Researcher: The target is the ascorbate-specific PTS system EIIB component from Shigella flexneri: MTVRILAVCGNGQGSSMIMKMKVDQFLTQSNIDHTVNSCAVGEYKSELSGADIIIASTHIAGEITVTGNKYVVGVRNMLSPADFGPKLLEVIKAHFPQDVK

The starting design is a 63-residue minibinder: SNGVSKAEFKRLFQEVSNEIDRLYAEARRAEEALGGRDADRIEAEMWRRVMRAIAEFPRKISQ

Modelled complex:
Amino acid sequence: MTVRILAVCGNGQGSSMIMKMKVDQFLTQSNIDHTVNSCAVGEYKSELSGADIIIASTHIAGEITVTGNKYVVGVRNMLSPADFGPKLLEVIKAHFPQDVK
Amino acid sequence: SNGVSKAEFKRLFQEVSNEIDRLYAEARRAEEALGGRDADRIEAEMWRRVMRAIAEFPRKISQ
């Protein structure tokens, strides 16, 4: 079982690669069975089918609509594990405990 | 002059990641020192520096 993370980036620059790698590193260090992908805010709807948890900055998160067993997490800084980490772990432990190693 | 190895790529990623974390922590400390005043200017400066660090990362890798 693998929790699938989608990081939705608003700036569209080169930051989505770094963001994806930082989330991947954090979840690996946290012993979570996961995959991580990223996309621009204009592309997120086509990516939802492959995602369980969607993370985005608080502003962008308020614009994201999901259905089914999916969760949207709004964070202050998408590049900071201090900001996104606790919120990701909270959702994973509450809704995807089978993916905690 | 050869391409970047996987080990060098990981080192460069850690370097950029560490710099981003440092810049964020610096901004947070500055905002706390001012009781939250001037937060918009501090964060704008932080983001300018972060985006510069990110823009430099692709030029350091060749794969």
């Amino acid at each position: 079982m693998t929790v699938r993370i989608l990081a939705v980036c608003g700036n569209g620059q080169g930051s989505s690669m770094i963001m994806k790698m930082k989330v991947d590193q954090f979840l690996t260090q946290s012993n979570i069975d996961h995959t991580v992908n990223s996309c621009a805010v204009g592309e997120y709807k086509s990516e939802l089918s492959g995602a369980d948890i969607i993370i985005a900055s608080t502003h962008i998160a308020g614009e994201i609509t999901v259905t089914g067993n999916k969760y949207v997490v709004g964070v202050r800084n998408m590049l900071s594990p201090a900001d996104f980490g606790p919120k990701l772990l909270e959702v994973i432990k509450a809704h995807f405990p089978q993916d905690v190693k | 002059s050869n391409g970047v190895s996987k080990a060098e790529f990981k080192r460069l990623f850690q370097e950029v990641s560490n710099e981003i974390d440092r810049l964020y922590a610096e901004a947070r400390r500055a905002e706390e020192a001012l009781g939250g005043r001037d937060a918009d200017r501090i964060e704008a400066e932080m983001w300018r520096r972060v985006m510069r660090a990110i823009a430099e990362f692709p030029r350091k890798i060749s794969q």

Where does it sit?

Modeller: Its two helices cover a hydrophobic patch formed by the target's Met17, Ile18 and Met21, flanked by Lys22 and Gln25. They also reach the target's Gly14 and the stretch from Arg76 to Asp83. All structures and outcomes here are computed, not measured, with each effect judged by comparing how predicted interfaces score. Every mutant is made from the working design, the best so far, and compared with it.

Researcher: In the binder's first helix, Phe9 rests on target Met17 and Met21, and Phe13 on target Ile18, Met21 and Lys22. What does F9L+F13Y do?

Modeller: It underperforms in silico, and no reliable pose emerges. Losing one ring and adding a hydroxyl to the other could each disturb this hydrophobic patch.

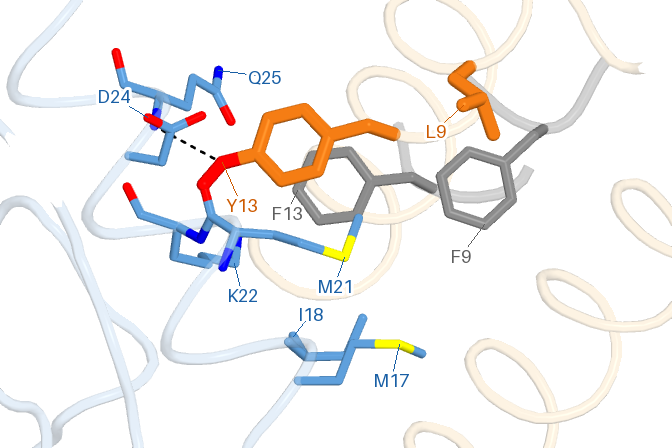
F9L+F13Y near target Met17, Ile18, Met21 and Lys22, with old side chains gray, new ones orange and target residues blue. Dashes in these pictures mark polar contacts in a single prediction; the description keeps to bonds found in a majority of the models.

Researcher: And F9Y, which keeps a ring against those two methionines?

Modeller: That scores below the working design, with its placement uncertain. The methionines may offer the hydroxyl no good partner.

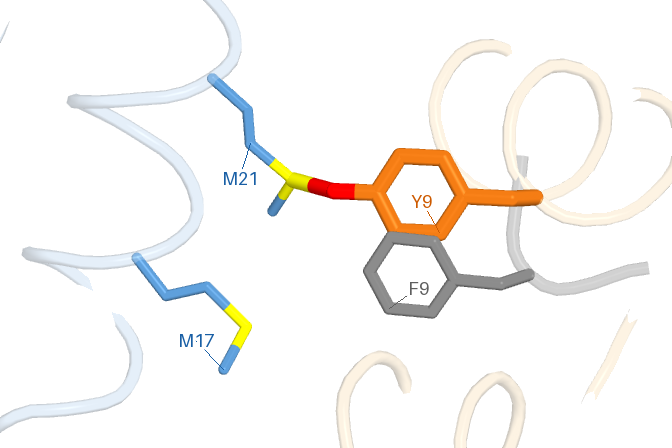
F9Y beside target Met17 and Met21.

Researcher: F9I+W47L changes Phe9 along with Trp47, which lies on target Leu79 from the second helix.

Modeller: The pair comes out behind, without a dependable pose. Both swaps trade broad rings for smaller side chains and may leave gaps, though their effects can't be separated.

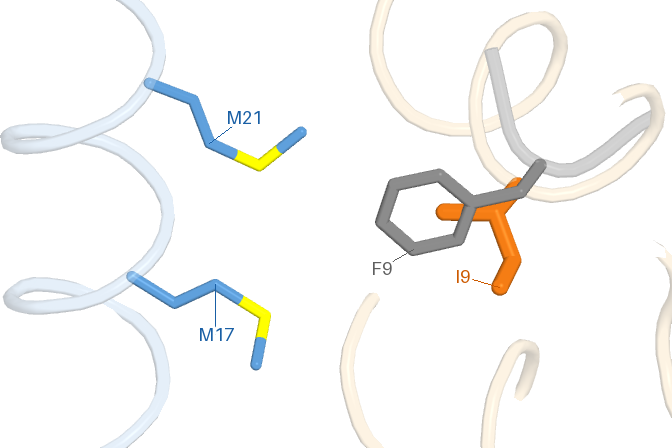
F9I beside target Met17 and Met21.

Researcher: Ile20, in the first helix, only grazes target Ile18 and Leu79. How does I20V fare?

Modeller: It is inferior by the score, and its docking is unclear. So faint a contact explains little, but the missing carbon might support the binder's own packing.

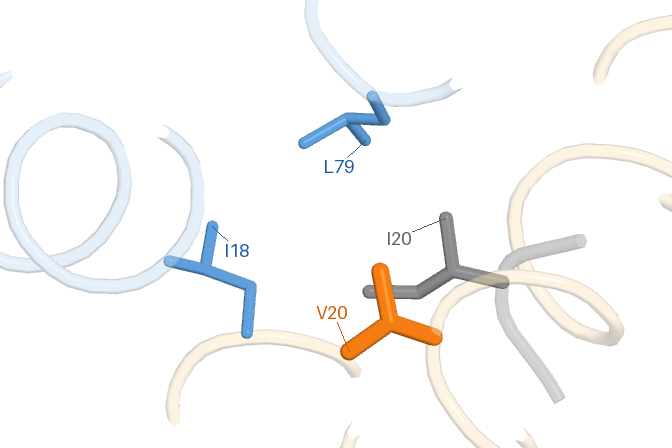
I20V near target Ile18 and Leu79.

Researcher: Further along that helix, Arg28 lies against target Arg76, positive beside positive. What about R28E?

Modeller: It underperforms in silico and yields no trustworthy pose. Reversing the charge looks attractive, but glutamate may lose the long side chain's packing or be repelled by target Asp83.

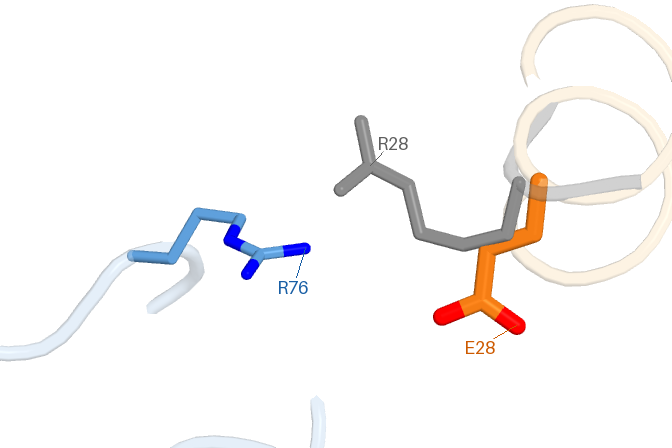
R28E near target Arg76, overlaid on the earlier design's pose.

Researcher: Q14N+I54L alters Gln14, hydrogen-bonded to target Gln25, and the second helix's Ile54, nestled against target Gly14, Ser15 and Ile18.

Modeller: This mutant scores below the working design and can't be placed with confidence. Asparagine may be too short for the bond, or leucine the wrong shape for the spot.

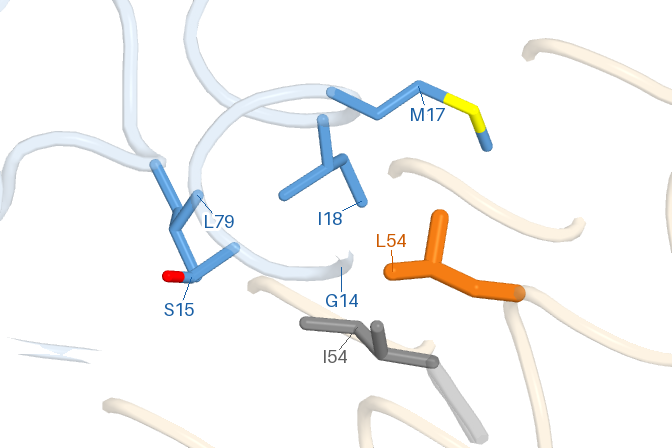
I54L among target Gly14, Ser15 and Ile18.

Researcher: Asp21 forms a salt bridge with target Lys22, and Phe57 covers target Met17 and Ile18. What happens with D21H+F57G?

Modeller: It comes out far behind, with no credible pose. A charge and a ring go at once, and glycine tends to loosen a helix, so any of these could contribute.

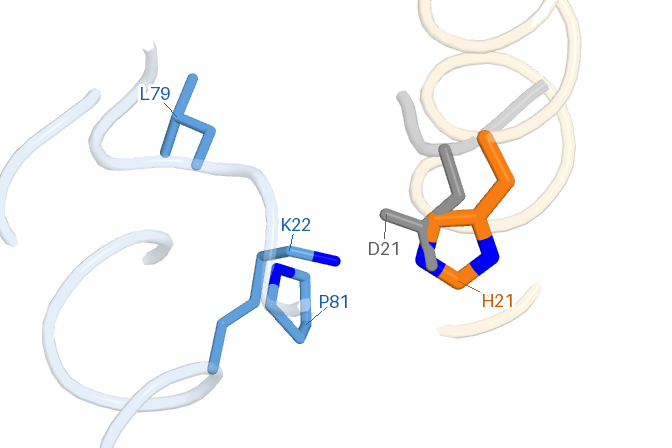
D21H near target Lys22, Leu79 and Pro81, overlaid on the earlier design's pose.

Researcher: What about I61V, near the binder's end, where Ile61 just brushes target Met17?

Modeller: It is inferior by the score, and the pose is doubtful. Perhaps even this light contact needs isoleucine's reach.

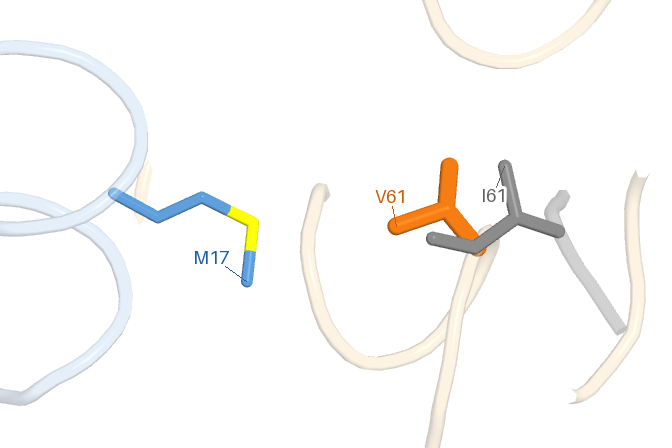
I61V beside target Met17.

Researcher: And I54L alone, against target Gly14, Ser15 and Ile18?

Modeller: It underperforms in silico, with no settled pose, so it needs no help from Q14N to do harm. Leucine is the same size but branches farther from the backbone, which suggests that shape matters here.

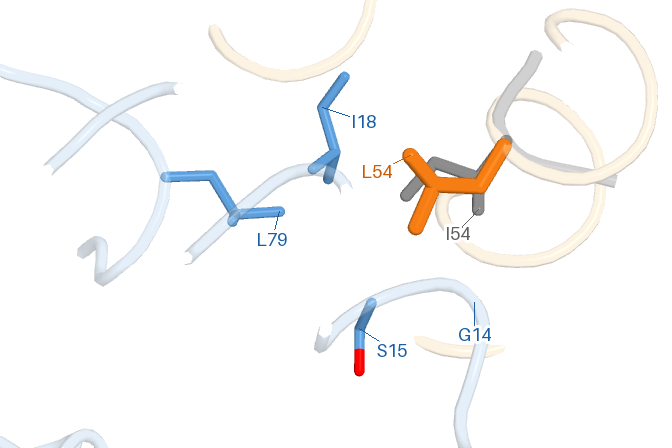
I54L near target Gly14, Ser15, Ile18 and Leu79.

Researcher: R28E+I61T combines the charge reversal beside target Arg76 with a polar residue where Ile61 skims target Met17.

Modeller: The combination scores far below the working design, and its position is unresolved. R28E alone costs less, so threonine probably adds to the loss, being smaller and less hydrophobic than isoleucine.

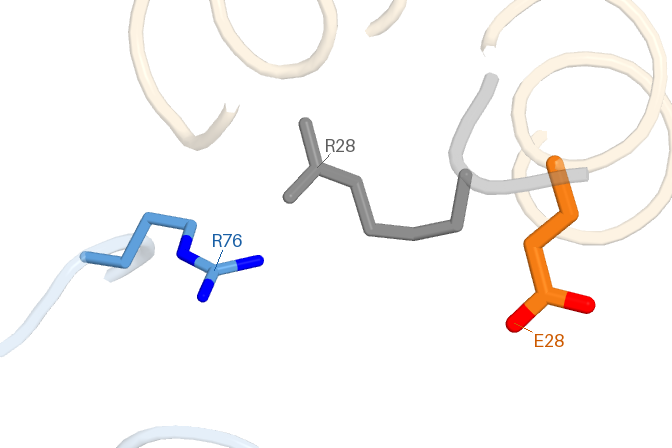
R28E beside target Arg76, overlaid on the earlier design's pose.

Researcher: Pro58, in the second helix, has no lasting contact with the target. What does P58M do?

Modeller: It comes out ahead in the prediction and becomes the working design. Met58 settles against target Gly14. The gain may reflect that contact, a more regular helix without proline, or both.

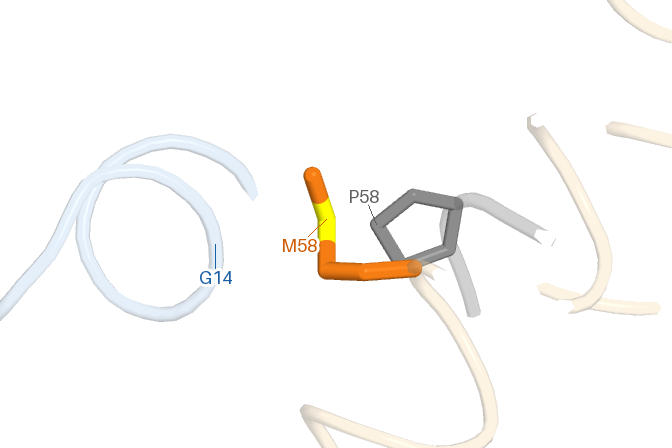
P58M beside target Gly14.

Researcher: How about F13M, replacing the ring on target Ile18, Met21 and Lys22?

Modeller: That is inferior by the score. Met13 touches target Met17 and Met21 instead. Phe9 loses target Met21, while Arg28's packing and a salt bridge from Glu31, both with target Arg76, disappear. A flexible chain seems to seat the helix less well than the ring.

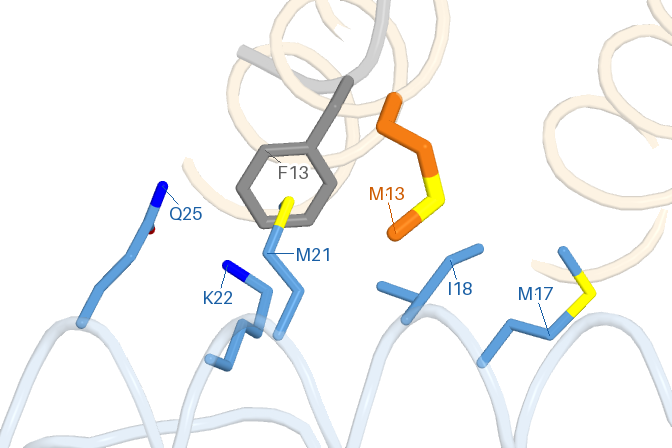
F13M among target Met17, Ile18, Met21 and Lys22.

Researcher: Tyr24, in the first helix, lies against target Asn77, Ser80 and Asp83, hydrogen-bonding to the last. Ile54 now touches target Gly14 and Ser15. What of Y24L+I54F?

Modeller: It underperforms by a wide margin in silico, leaving no reliable pose. Leucine can't make the hydrogen bond, and phenylalanine may crowd the target's backbone, but the blame can't be divided.

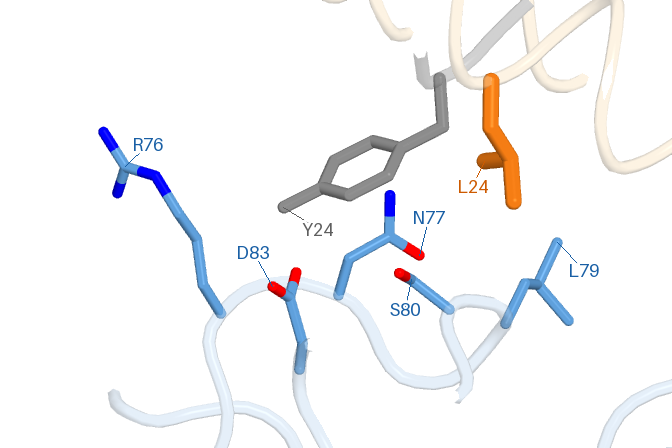
Y24L near target Asn77, Ser80 and Asp83.

Researcher: Met46, in the second helix, hardly reaches target Asn77. How does M46Y compare?

Modeller: It outperforms the working design in silico and replaces it. Tyr46 rests on target Asn77 and hydrogen-bonds to it. That pairing of ring and hydroxyl apparently outweighs losing Arg28's packing and Glu31's salt bridge with target Arg76.

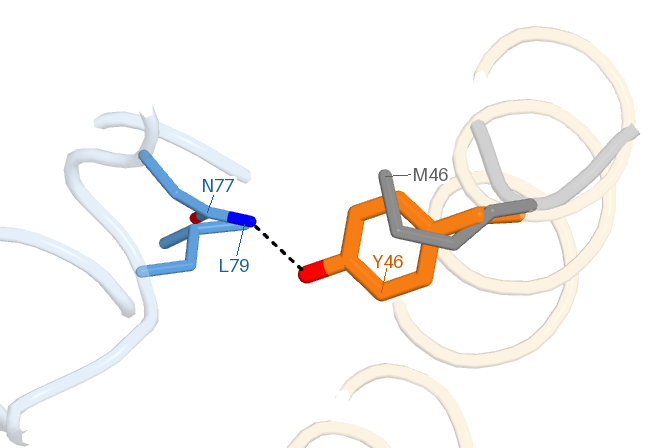
M46Y near target Asn77 and Leu79.

Researcher: And E43D, one turn earlier, where Glu43 makes no consistent target contact?

Modeller: It scores about level and isn't kept. Asp43 has no steady partner either. Elsewhere, Glu31 regains its salt bridge with target Arg76, and Phe9 loses target Met17.

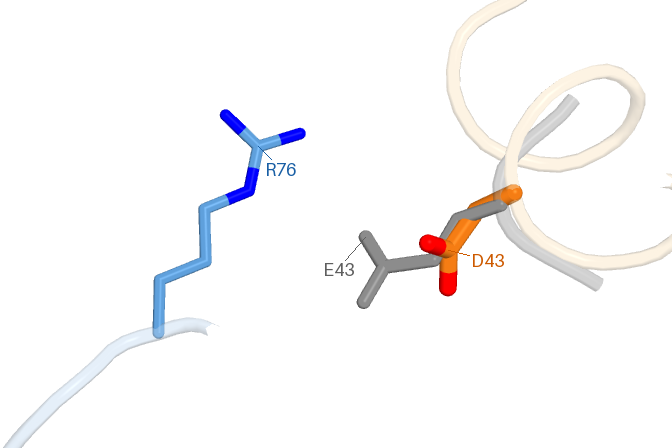
E43D near target Arg76.

Researcher: A30L+E56D changes one residue in each helix, neither in steady contact with the target.

Modeller: It is superior by the score, and both swaps carry forward. Neither new residue gains a steady contact. Glu31 bridges to target Arg76 and Phe9 leaves target Met17, but E43D does the same without benefit, so the contacts don't explain the gain.

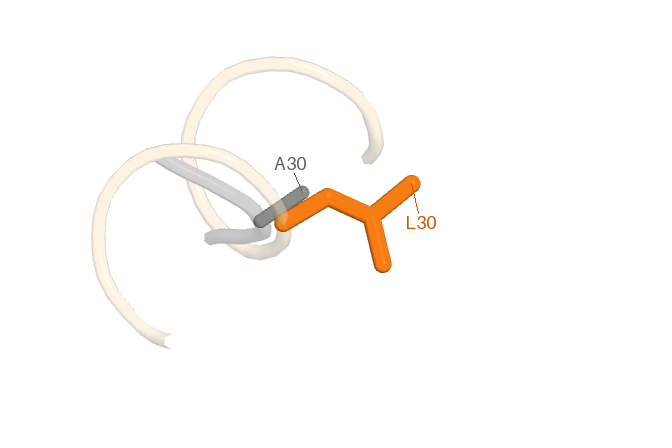
A30L, with no target residue close enough to be drawn.

Researcher: What about E31L+F57Y? Glu31 has that bridge to target Arg76, and Phe57 sits on target Ile18.

Modeller: The mutant comes out behind in the prediction. Tyr57 still touches target Ile18, but Leu31 finds no steady partner, and Tyr24 stops packing against target Asp83. The lost salt bridge is a plausible cause, though the added hydroxyl could matter too.

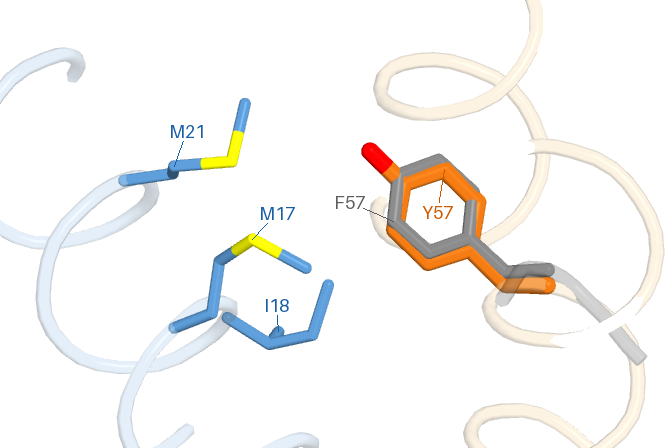
F57Y near target Met17, Ile18 and Met21.

Researcher: F13V+S17Y changes the ring on target Ile18, Met21 and Lys22, plus the first helix's Ser17, which hydrogen-bonds to that lysine.

Modeller: It scores far below the working design, with no convincing pose. Valine probably leaves a hollow, while tyrosine may be too bulky for serine's place.

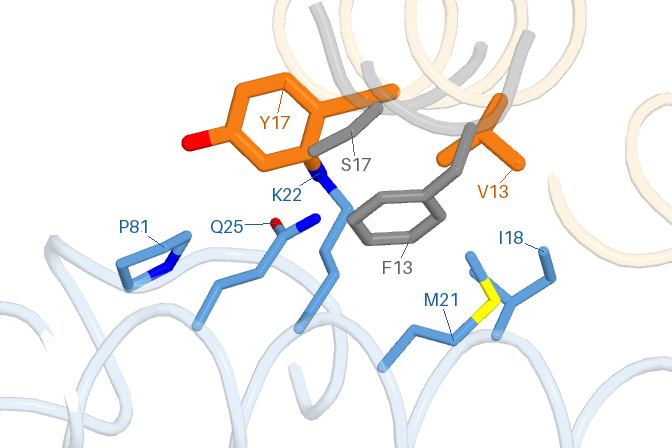
F13V+S17Y near target Ile18, Met21, Lys22 and Gln25.

Researcher: How does I54L fare in this working design, where Ile54 meets target Gly14, Ser15 and Ile18?

Modeller: It is far inferior by the score. Leu54 keeps target Ser15 and Ile18 but loses Gly14. Isoleucine's branching likely fits better against the backbone that glycine leaves exposed.

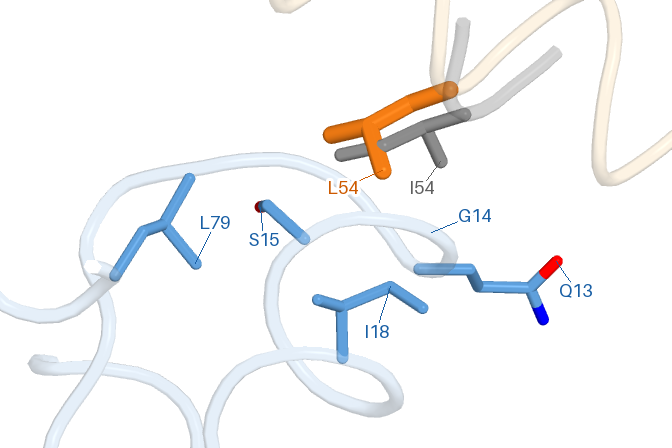
I54L among target Gly14, Ser15, Ile18 and Leu79.

Researcher: Which design is best overall?

Modeller: The one carrying A30L+M46Y+E56D+P58M, which comes out far ahead of the start and has a confidently predicted interface. Its sequence is: SNGVSKAEFKRLFQEVSNEIDRLYAEARRLEEALGGRDADRIEAEYWRRVMRAIADFMRKISQ

In this complex, Met58 and Ile61 lie on target Met17, Tyr46 keeps its hydrogen bond to target Asn77, and Arg28 forms a salt bridge with target Asp83.

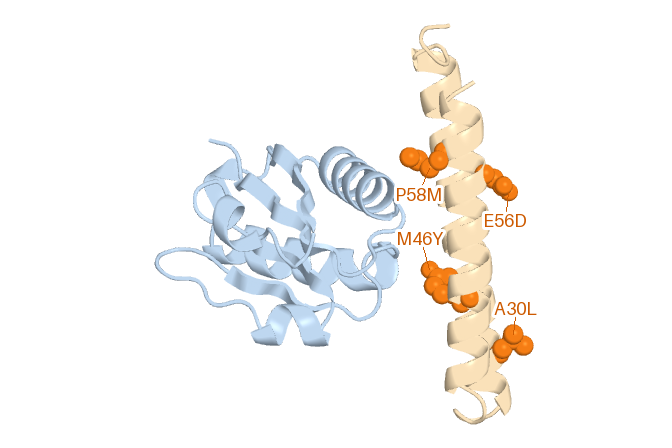
The whole final complex, with the target pale blue, the binder pale orange and side chains that differ from the start as orange spheres.

Researcher: So what does this target want from a binder?

Modeller: The predictions favor close hydrophobic cover of the target's Met17, Ile18 and Met21, using phenylalanine at binder positions 9, 13 and 57, methionine at 58 and isoleucine at 61. They also favor Ile54 against target Gly14, and full-sized Ile20 and Trp47 near target Leu79.

Around that core, the preferred design supplies matched polar partners: Ser17 and Asp21 for target Lys22, Gln14 for target Gln25, Tyr46 for target Asn77, Tyr24 and Arg28 for target Asp83, and Glu31 for target Arg76. Of these, only positions 28 and 46 are tested singly, and the support for Trp47 and Phe57 also comes from paired swaps.

The predictions argue against shrinking the hydrophobic side chains, adding a hydroxyl at 9, placing leucine at 54, keeping proline at 58, or reversing Arg28's charge just because another arginine is near.